# Mutating a minibinder against endoribonuclease YbeY

The target is endoribonuclease YbeY from Candidatus Buchananbacteria.

Target sequence: MINFEVNQQAGKIIPKSSFHQWLNKISKELKFKWPAKVSIAIVGNQTIKKLNQIYRGKNQVTDVLSFSEGDNRRLNLKSSTPIYLGEVIICYPQAVKQAKQNGQTVFKELELLFIHGILHLLGYDHEKPRQTGVMRRLEQKILAKSRL

Starting binder sequence: MESPREKEIRRAIARALAYLLAGNMSNERIKRRIKRIAEIDSELFRKIAKEAVEISPRLAWLLED

Folding the sequences together gives this model.
């Protein structure tokens, strides 16, 4: 249902089957039925700092940045053309660092960052404290979901 | 004190870089979107684009035409 393109420039190769699994878990939990596409890049520290500096004026590493196609909170129900969700840019070295800090595998940390990025593209923002708690619970629910 | 217009331009330029990093975007679609945003305030666009090109020379095409 949600298709993807990925360009990995950093870290150990993430199999395409992993992205399929992660997207299936997200689609199942959200009951997302529409054809869609997302663009994914896995990058290093230098690259994401440049992107963050352009976007937010911060010459700092961050773990994930996402860019939606616009206001994605409303789906186009009348189109058979795949919905373009936008871009998710993940910093692999930062995921390694956070995995170590959190006592998690790098794979699990990458999955969490990916889920976070996709939910952001779908309009699950942290605008209010209650919404932040809801988004975190949803992330954990998706993360715990068995493979299909 | 960044204006809403400045934030809009920064987001558009950053997204152009994100498209290039993801490796699956038509150059014409990116160029068309950037052209529309640049037409709104071309002087402000060029100022921010010059900053972005200094950060990432891959964006040099923003200053063409």
């Amino acid at each position: 249902m949600i298709n993807f393109e990925v360009n990995q420039q950093a870290g150990k190769i993430i199999p395409k089957s992993s992205f399929h699994q992660w997207l299936n878990k997200i689609s199942k939990e959200l009951k997302f039925k529409w054809p869609a596409k997302v663009s994914i890049a896995i990058v290093g520290n230098q690259t994401i700092k440049k992107l963050n500096q352009i976007y937010r004026g911060k010459n700092q590493v961050t773990d994930v940045l996402s860019f939606s196609e616009g206001d994605n909170r409303r789906l186009n129900l009348k189109s058979s053309t795949p919905i373009y969700l936008g871009e998710v840019i993940i910093c692999y070295p930062q995921a390694v660092k956070q995995a170590k800090q959190n006592g998690q595998t790098v794979f699990k940390e990458l999955e969490l960052l990916f889920i976070h990025g996709i939910l952001h593209l779908l309009g699950y923002d942290h605008e209010k404290p209650r919404q932040t708690g809801v988004m975190r619970r949803l992330e954990q629910k998706i993360l715990a979901k068995s493979r299909l | 004190m960044e204006s809403p217009r400045e934030k809009e331009i920064r987001r558009a330029i950053a997204r152009a870089l994100a498209y290039l990093l993801a490796g699956n975007m038509s150059n014409e679609r990116i160029k068309r979107r950037i052209k529309r945003i640049a037409e709104i305030d071309s002087e402000l666009f060029r100022k921010i684009a010059k900053e972005a090109v200094e950060i990432s020379p891959r964006l040099a095409w923003l200053l063409e035409d």

Every structure and binding effect here is a computer prediction, not a measurement.

Trial 1. In the R15N variant, the binder's predicted hold on the target is weaker than in the starting design, our baseline. Binder R15, on helix 1, lies against target F67 and forms salt bridges with target E69 and E87. Asparagine still reaches F67 and hydrogen-bonds to E87, but it is short and neutral. Losing the charge pairing is the likely cost, and we keep arginine.

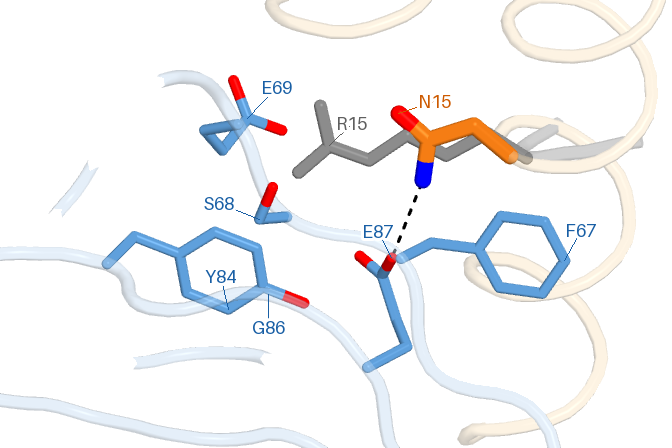
R15N near target F67, E69 and E87, with the old side chain gray, the new one orange and target residues blue. Each close-up shows one of several predicted models, with close polar atoms joined by dashes; the text follows the consensus of the predictions, so the two can differ.

Trial 2. With A14W on the binder, predicted affinity falls far below the baseline. Binder A14, also on helix 1, nestles against target I54, Y55 and F67, whereas the tryptophan variant cannot be placed reliably. The patch is hydrophobic, but it probably lacks room for so large a ring. Alanine stays.

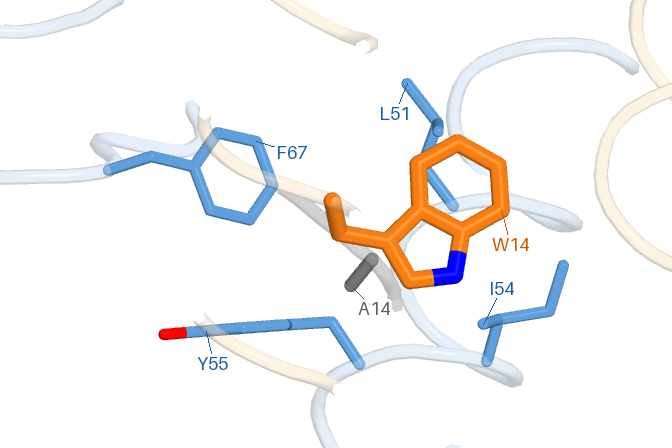
A14W among target L51, I54, Y55 and F67.

Trial 3. Introduced into this binder, A22R is a predicted setback for binding. Binder A22 rests against target S39. Arginine adds hydrogen bonds to target S39 and Y84, plus a backbone bond with target N7, yet binder A18 loses touch with target F67. Accommodating the long side chain may shift the helix at a cost the new bonds do not repay, so the baseline stands.

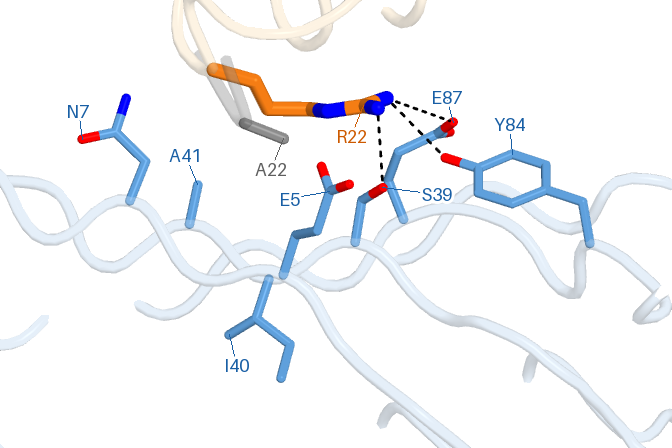
A22R beside target N7, S39 and Y84.

Trial 4. In the A14D variant, the modelled hold on the target is far weaker. No dependable bound arrangement emerges to replace alanine's fit against target I54, Y55 and F67. Aspartate is much smaller than tryptophan, so the likelier problem here is burying a charge in a nonpolar patch. We again keep alanine.

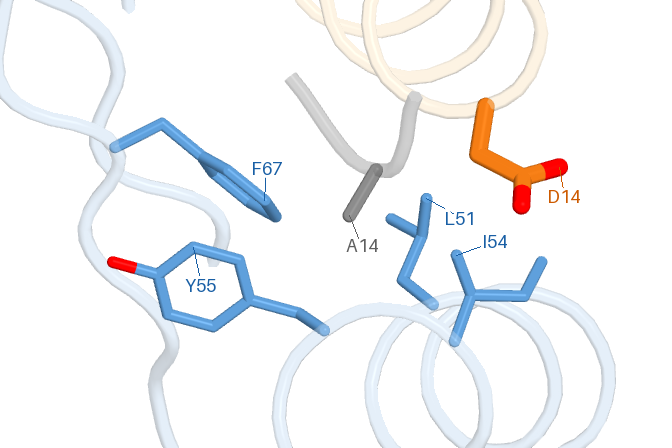
A14D among target L51, I54, Y55 and F67.

Trial 5. With G23N on the binder, computed affinity drops sharply. Binder G23, in the loop after helix 1, only grazes target N7, and the variant has no trustworthy placement, so contacts do not explain the drop. Glycine can adopt backbone angles that are costly for most residues, and this turn may need that freedom or its small size. Glycine remains.

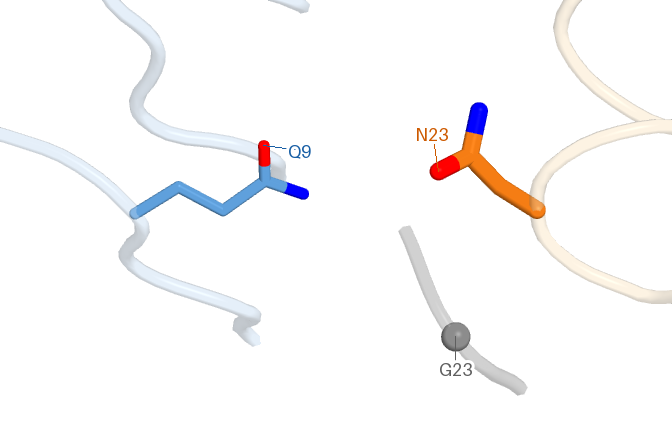
G23N near target Q9, with the variant laid onto the baseline's pose.

Trial 6. Introducing A18E is a large setback for predicted binding. Binder A18 fits against target F67, E87 and I89, while the glutamate variant cannot be positioned with confidence. A longer, acidic side chain would probably crowd this spot and repel target E87. The starting design is still our baseline.

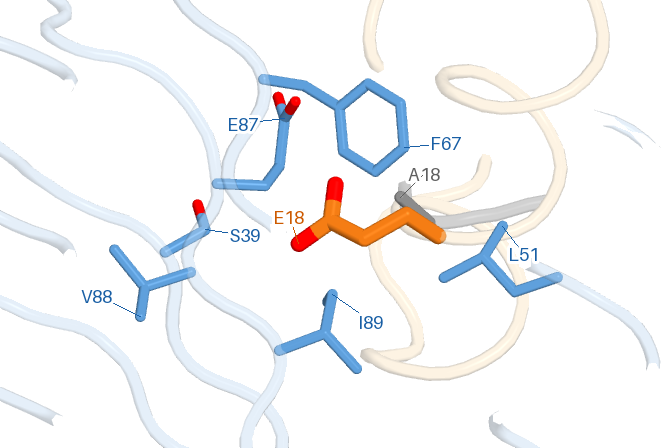
A18E, overlaid on the baseline's pose, near target F67, E87 and I89.

Trial 7. In the I13P/L17Y/R33D variant, the predicted hold is weaker. Binder I13 leans on target I54, which proline scarcely reaches, and proline also tends to disrupt helices. Tyrosine at 17 extends leucine's contact with target L51 to target K50 and I54. On helix 2, aspartate at 33 replaces a salt bridge to target E69 with a nearby like charge. Proline and repulsion are plausible causes, but we cannot separate the mutations, and none is kept.

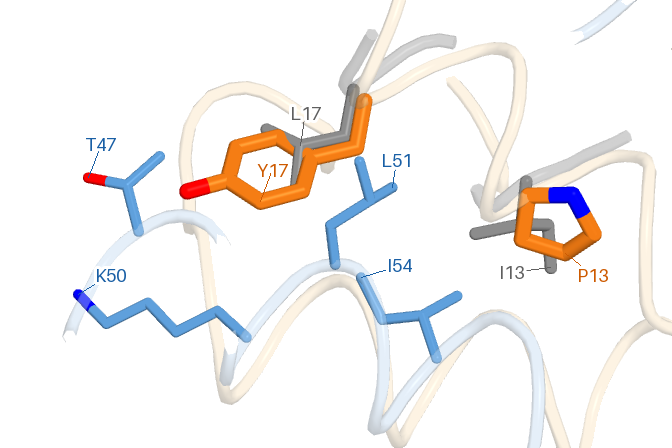
L17Y and I13P near target T47, K50, L51 and I54.

Trial 8. With R11Y/R15N/A18V on the binder, predicted affinity is greatly decreased. Tyrosine at 11 keeps arginine's contact with target Y55 and its bond to the target S68 backbone, but loses the bond to that serine's side chain. Asparagine at 15 again gives up the salt bridges, and valine at 18 adds contact with target L51. R15N was unfavorable alone; the further loss may reflect extra bulk at either other position. We discard the set.

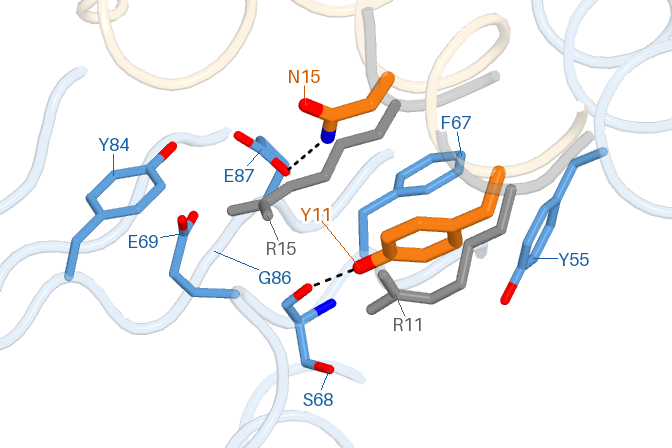
R11Y and R15N near target Y55, F67, S68, E69 and E87.

Trial 9. Introduced into this binder, R15K is a predicted improvement for binding. Lysine preserves arginine's salt bridges to target E69 and E87 and adds a hydrogen bond to the backbone of target F67. Binder R10 also gains a bond to the target Q53 backbone, although binder L21 loses its backbone bond to target Q9. Set beside R15N, this suggests that the acidic site wants a positive charge and that lysine places it better. The R15K design becomes the baseline.

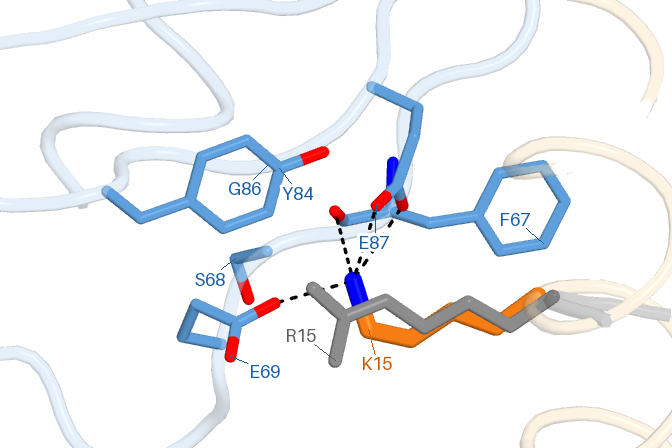
R15K beside target F67, E69 and E87.

Trial 10. In the R10E variant, the computed hold on the target is much weaker. Binder R10 hydrogen-bonds to the backbone of target Q53 and I54 and lies against target Y55; with glutamate, no reliable complex emerges. Backbone carbonyls near the end of a helix welcome a positive hydrogen-bond donor, and glutamate probably repels them instead. Arginine stays.

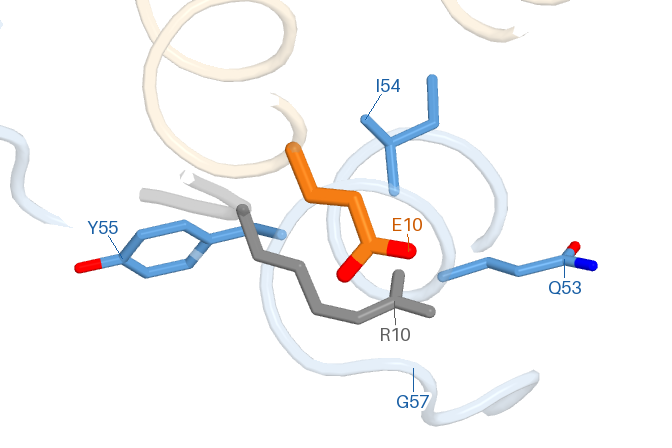
R10E near target Q53, I54, Y55 and G57.

Trial 11. With L17K on the binder, expected affinity is lower than the baseline's. Lysine touches target L51 just as leucine does, but binder R10 loses its bonds to the target backbone. A charged group likely suits this greasy surface poorly and may disturb the neighboring contacts. We keep leucine.

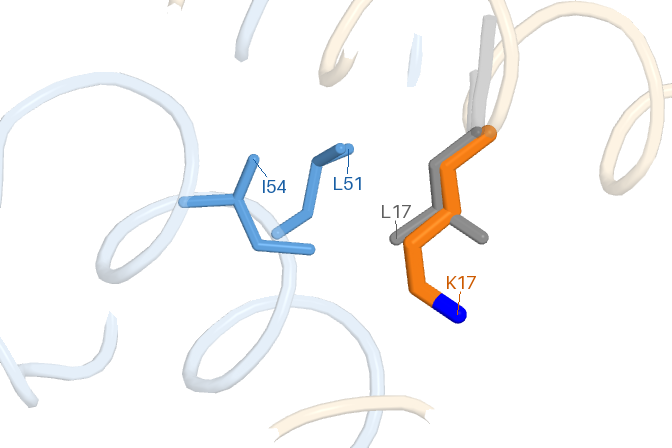
L17K beside target L51 and I54.

Trial 12. Introducing A14V is a major setback for modelled binding. In this baseline, binder A14 touches target Y55 and F67, and valine adds target I54. However, binder I13 loses contact with that same isoleucine, and binder R10 loses its bond to target Q53. With tryptophan and aspartate also unfavorable, the simplest inference is that little more than a methyl group fits. Alanine remains.

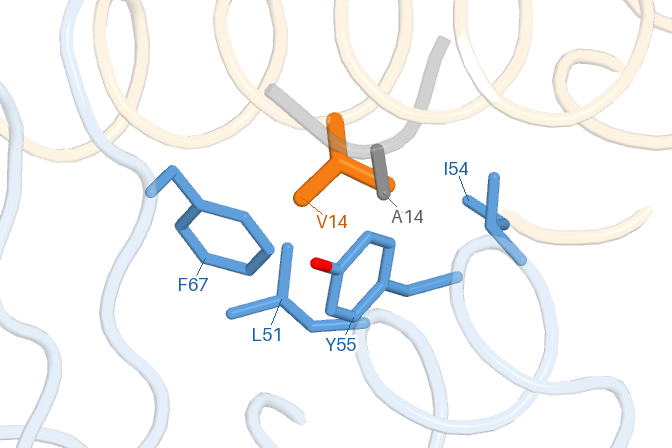
A14V among target L51, I54, Y55 and F67.

Trial 13. In the R11Q/Y19M/M25E variant, the predicted hold is weaker. Glutamine at 11 stays against target Y55 but lacks arginine's charge and its bonds to target S68. Methionine at 19 touches target E87 where tyrosine touched target Y84, and loop position 25 makes no lasting contact either way. The binder becomes more negative, which may be unwelcome near the target's acidic residues, but no single mutation can be blamed. None carries forward.

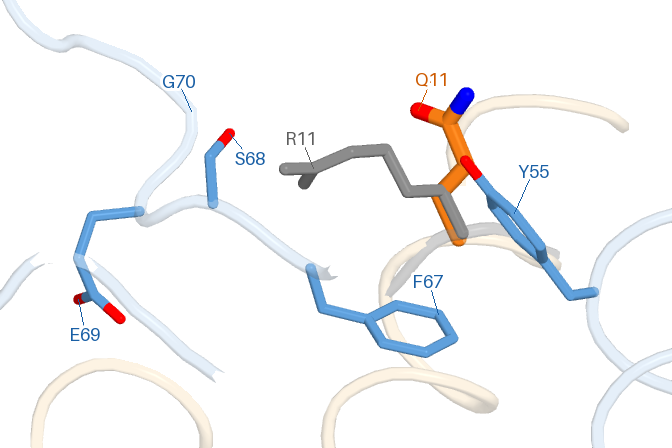
R11Q near target Y55, F67, S68 and E69.

Trial 14. With L20V on the binder, predicted affinity rises above the baseline. Neither leucine nor valine here makes steady contact with the target, so the effect appears indirect. Binder R10, Y19 and A22 gain contact with target I54, E87 and I40, respectively, while binder A52 and I55 let go of target I54 and Q53. The smaller side chain may allow helix 1 to settle more favorably. L20V joins R15K in the baseline.

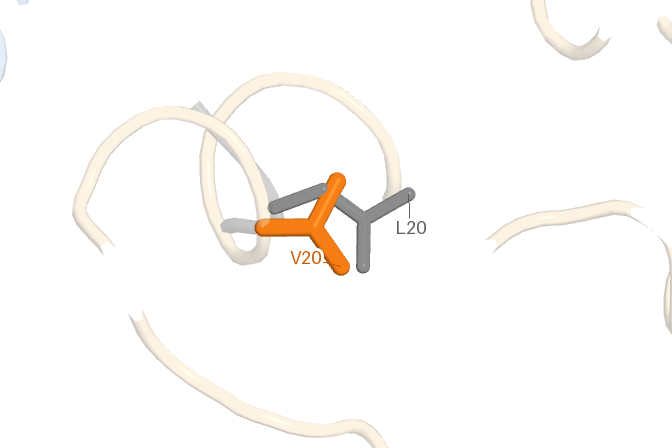
L20V, with no target residue close enough to be drawn.

Trial 15. Introduced into this binder, A22L is a large predicted setback for binding. Leucine keeps alanine's contacts with target S39 and I40 and reaches target A41 and E87 too. Meanwhile, binder K15 loses its hydrogen bond to target F67, and binder N24 loses its bond to target S39. As with A22R, a larger residue seems to buy local contacts at its neighbors' expense. We keep alanine.

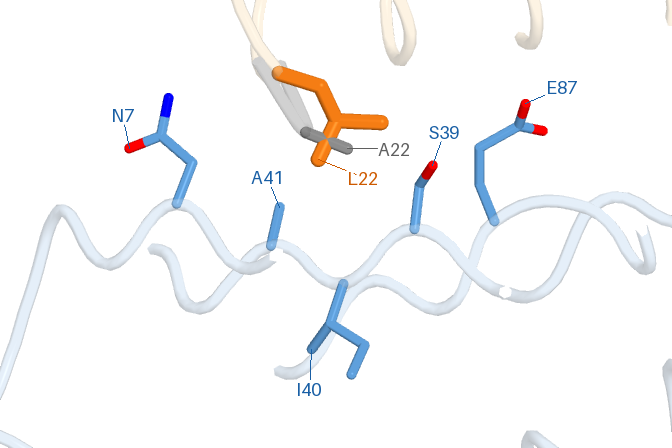
A22L beside target S39, I40, A41 and E87.

Trial 16. In the E2M/E51L/I55L variant, the binder's predicted hold is stronger. Methionine at 2 settles against target R56, which glutamate only brushed. On helix 3, leucine at 51 adds target Q53 to glutamate's contact with target I54, and leucine at 55 adds target T47 to isoleucine's contact with target K50. Binder I48 now meets target I54, and binder E54 forms a salt bridge with target K50. Better coverage of this target helix plausibly explains the gain, though the credit belongs to the set. All three mutations enter the baseline.

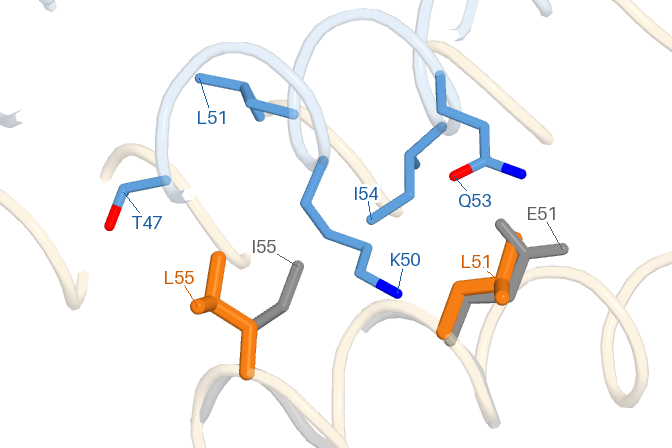
Binder mutations E51L and I55L near target T47, K50, Q53 and I54.

Trial 17. With R10A/A22V/L51W on the binder, computed affinity falls steeply. Alanine at 10 cannot make arginine's hydrogen bonds to the backbone of target Q53 and I54. Valine at 22 adds contact with target E87, and tryptophan at 51 touches target Q53 and I54 as leucine did. Earlier trials cast suspicion on losing R10 and enlarging A22, but this one isolates neither. The baseline stands.

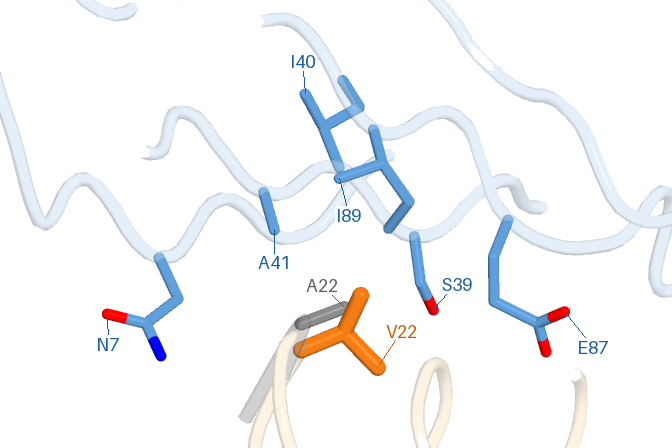
A22V near target S39, I40 and E87.

Trial 18. Introducing R11K is a roughly neutral change for predicted binding. Lysine keeps arginine's contact with target Y55 but loses the hydrogen bonds to target S68. Those bonds therefore seem dispensable, at least when a long, positive side chain remains. With no clear gain, we keep arginine.

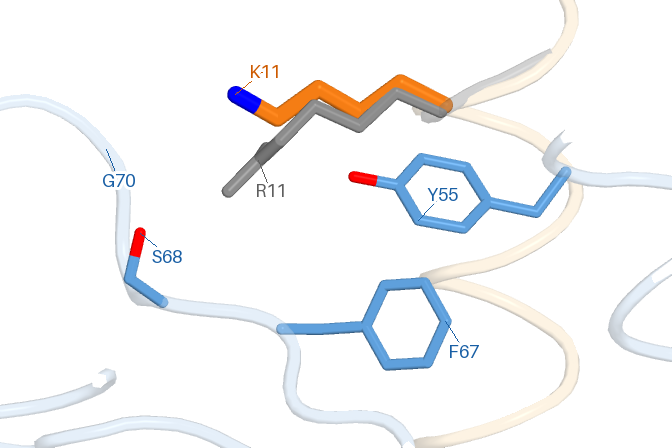
R11K near target Y55, F67, S68 and G70.

The best design overall carries E2M/R15K/L20V/E51L/I55L. It is predicted to bind far better than the starting design, and its interface is modelled with confidence.

Final binder sequence: MMSPREKEIRRAIAKALAYVLAGNMSNERIKRRIKRIAEIDSELFRKIAKLAVELSPRLAWLLED

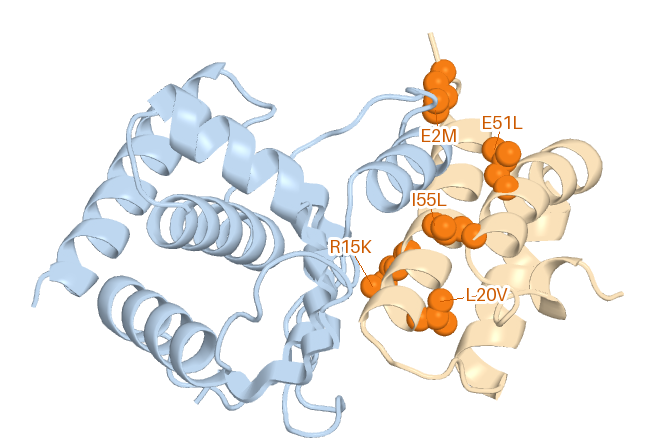
The whole final complex, with the target pale blue, the binder pale orange and side chains that differ from the start as orange spheres.

So what does this target want? The predictions favor a binder whose helix 1 lies close against it, with alanine at 14 facing target Y55 and F67, at 18 facing target F67, E87 and I89, and at 22 facing target S39 and I40. Hydrophobic binder residues I13 and L17 cover target I54 and L51. Valine is preferred to leucine at 20, away from direct contact, and glycine to asparagine in the loop at 23.

Around that core, the predictions favor positive side chains: arginine at 10 for the backbone of target Q53 and I54, lysine at 15 for target E69 and E87, and either at 11 against target Y55. At the edges, binder M2, L51 and L55 are favored as a group, adding nonpolar contact along the target helix from T47 to R56.

The predictions argue against enlarging the close-fitting alanines, placing acidic residues at binder positions 10, 14 or 18, removing the charge at 15, or putting lysine at 17. A bigger side chain that touches more of the target can still lower predicted affinity, so check what its neighbors give up.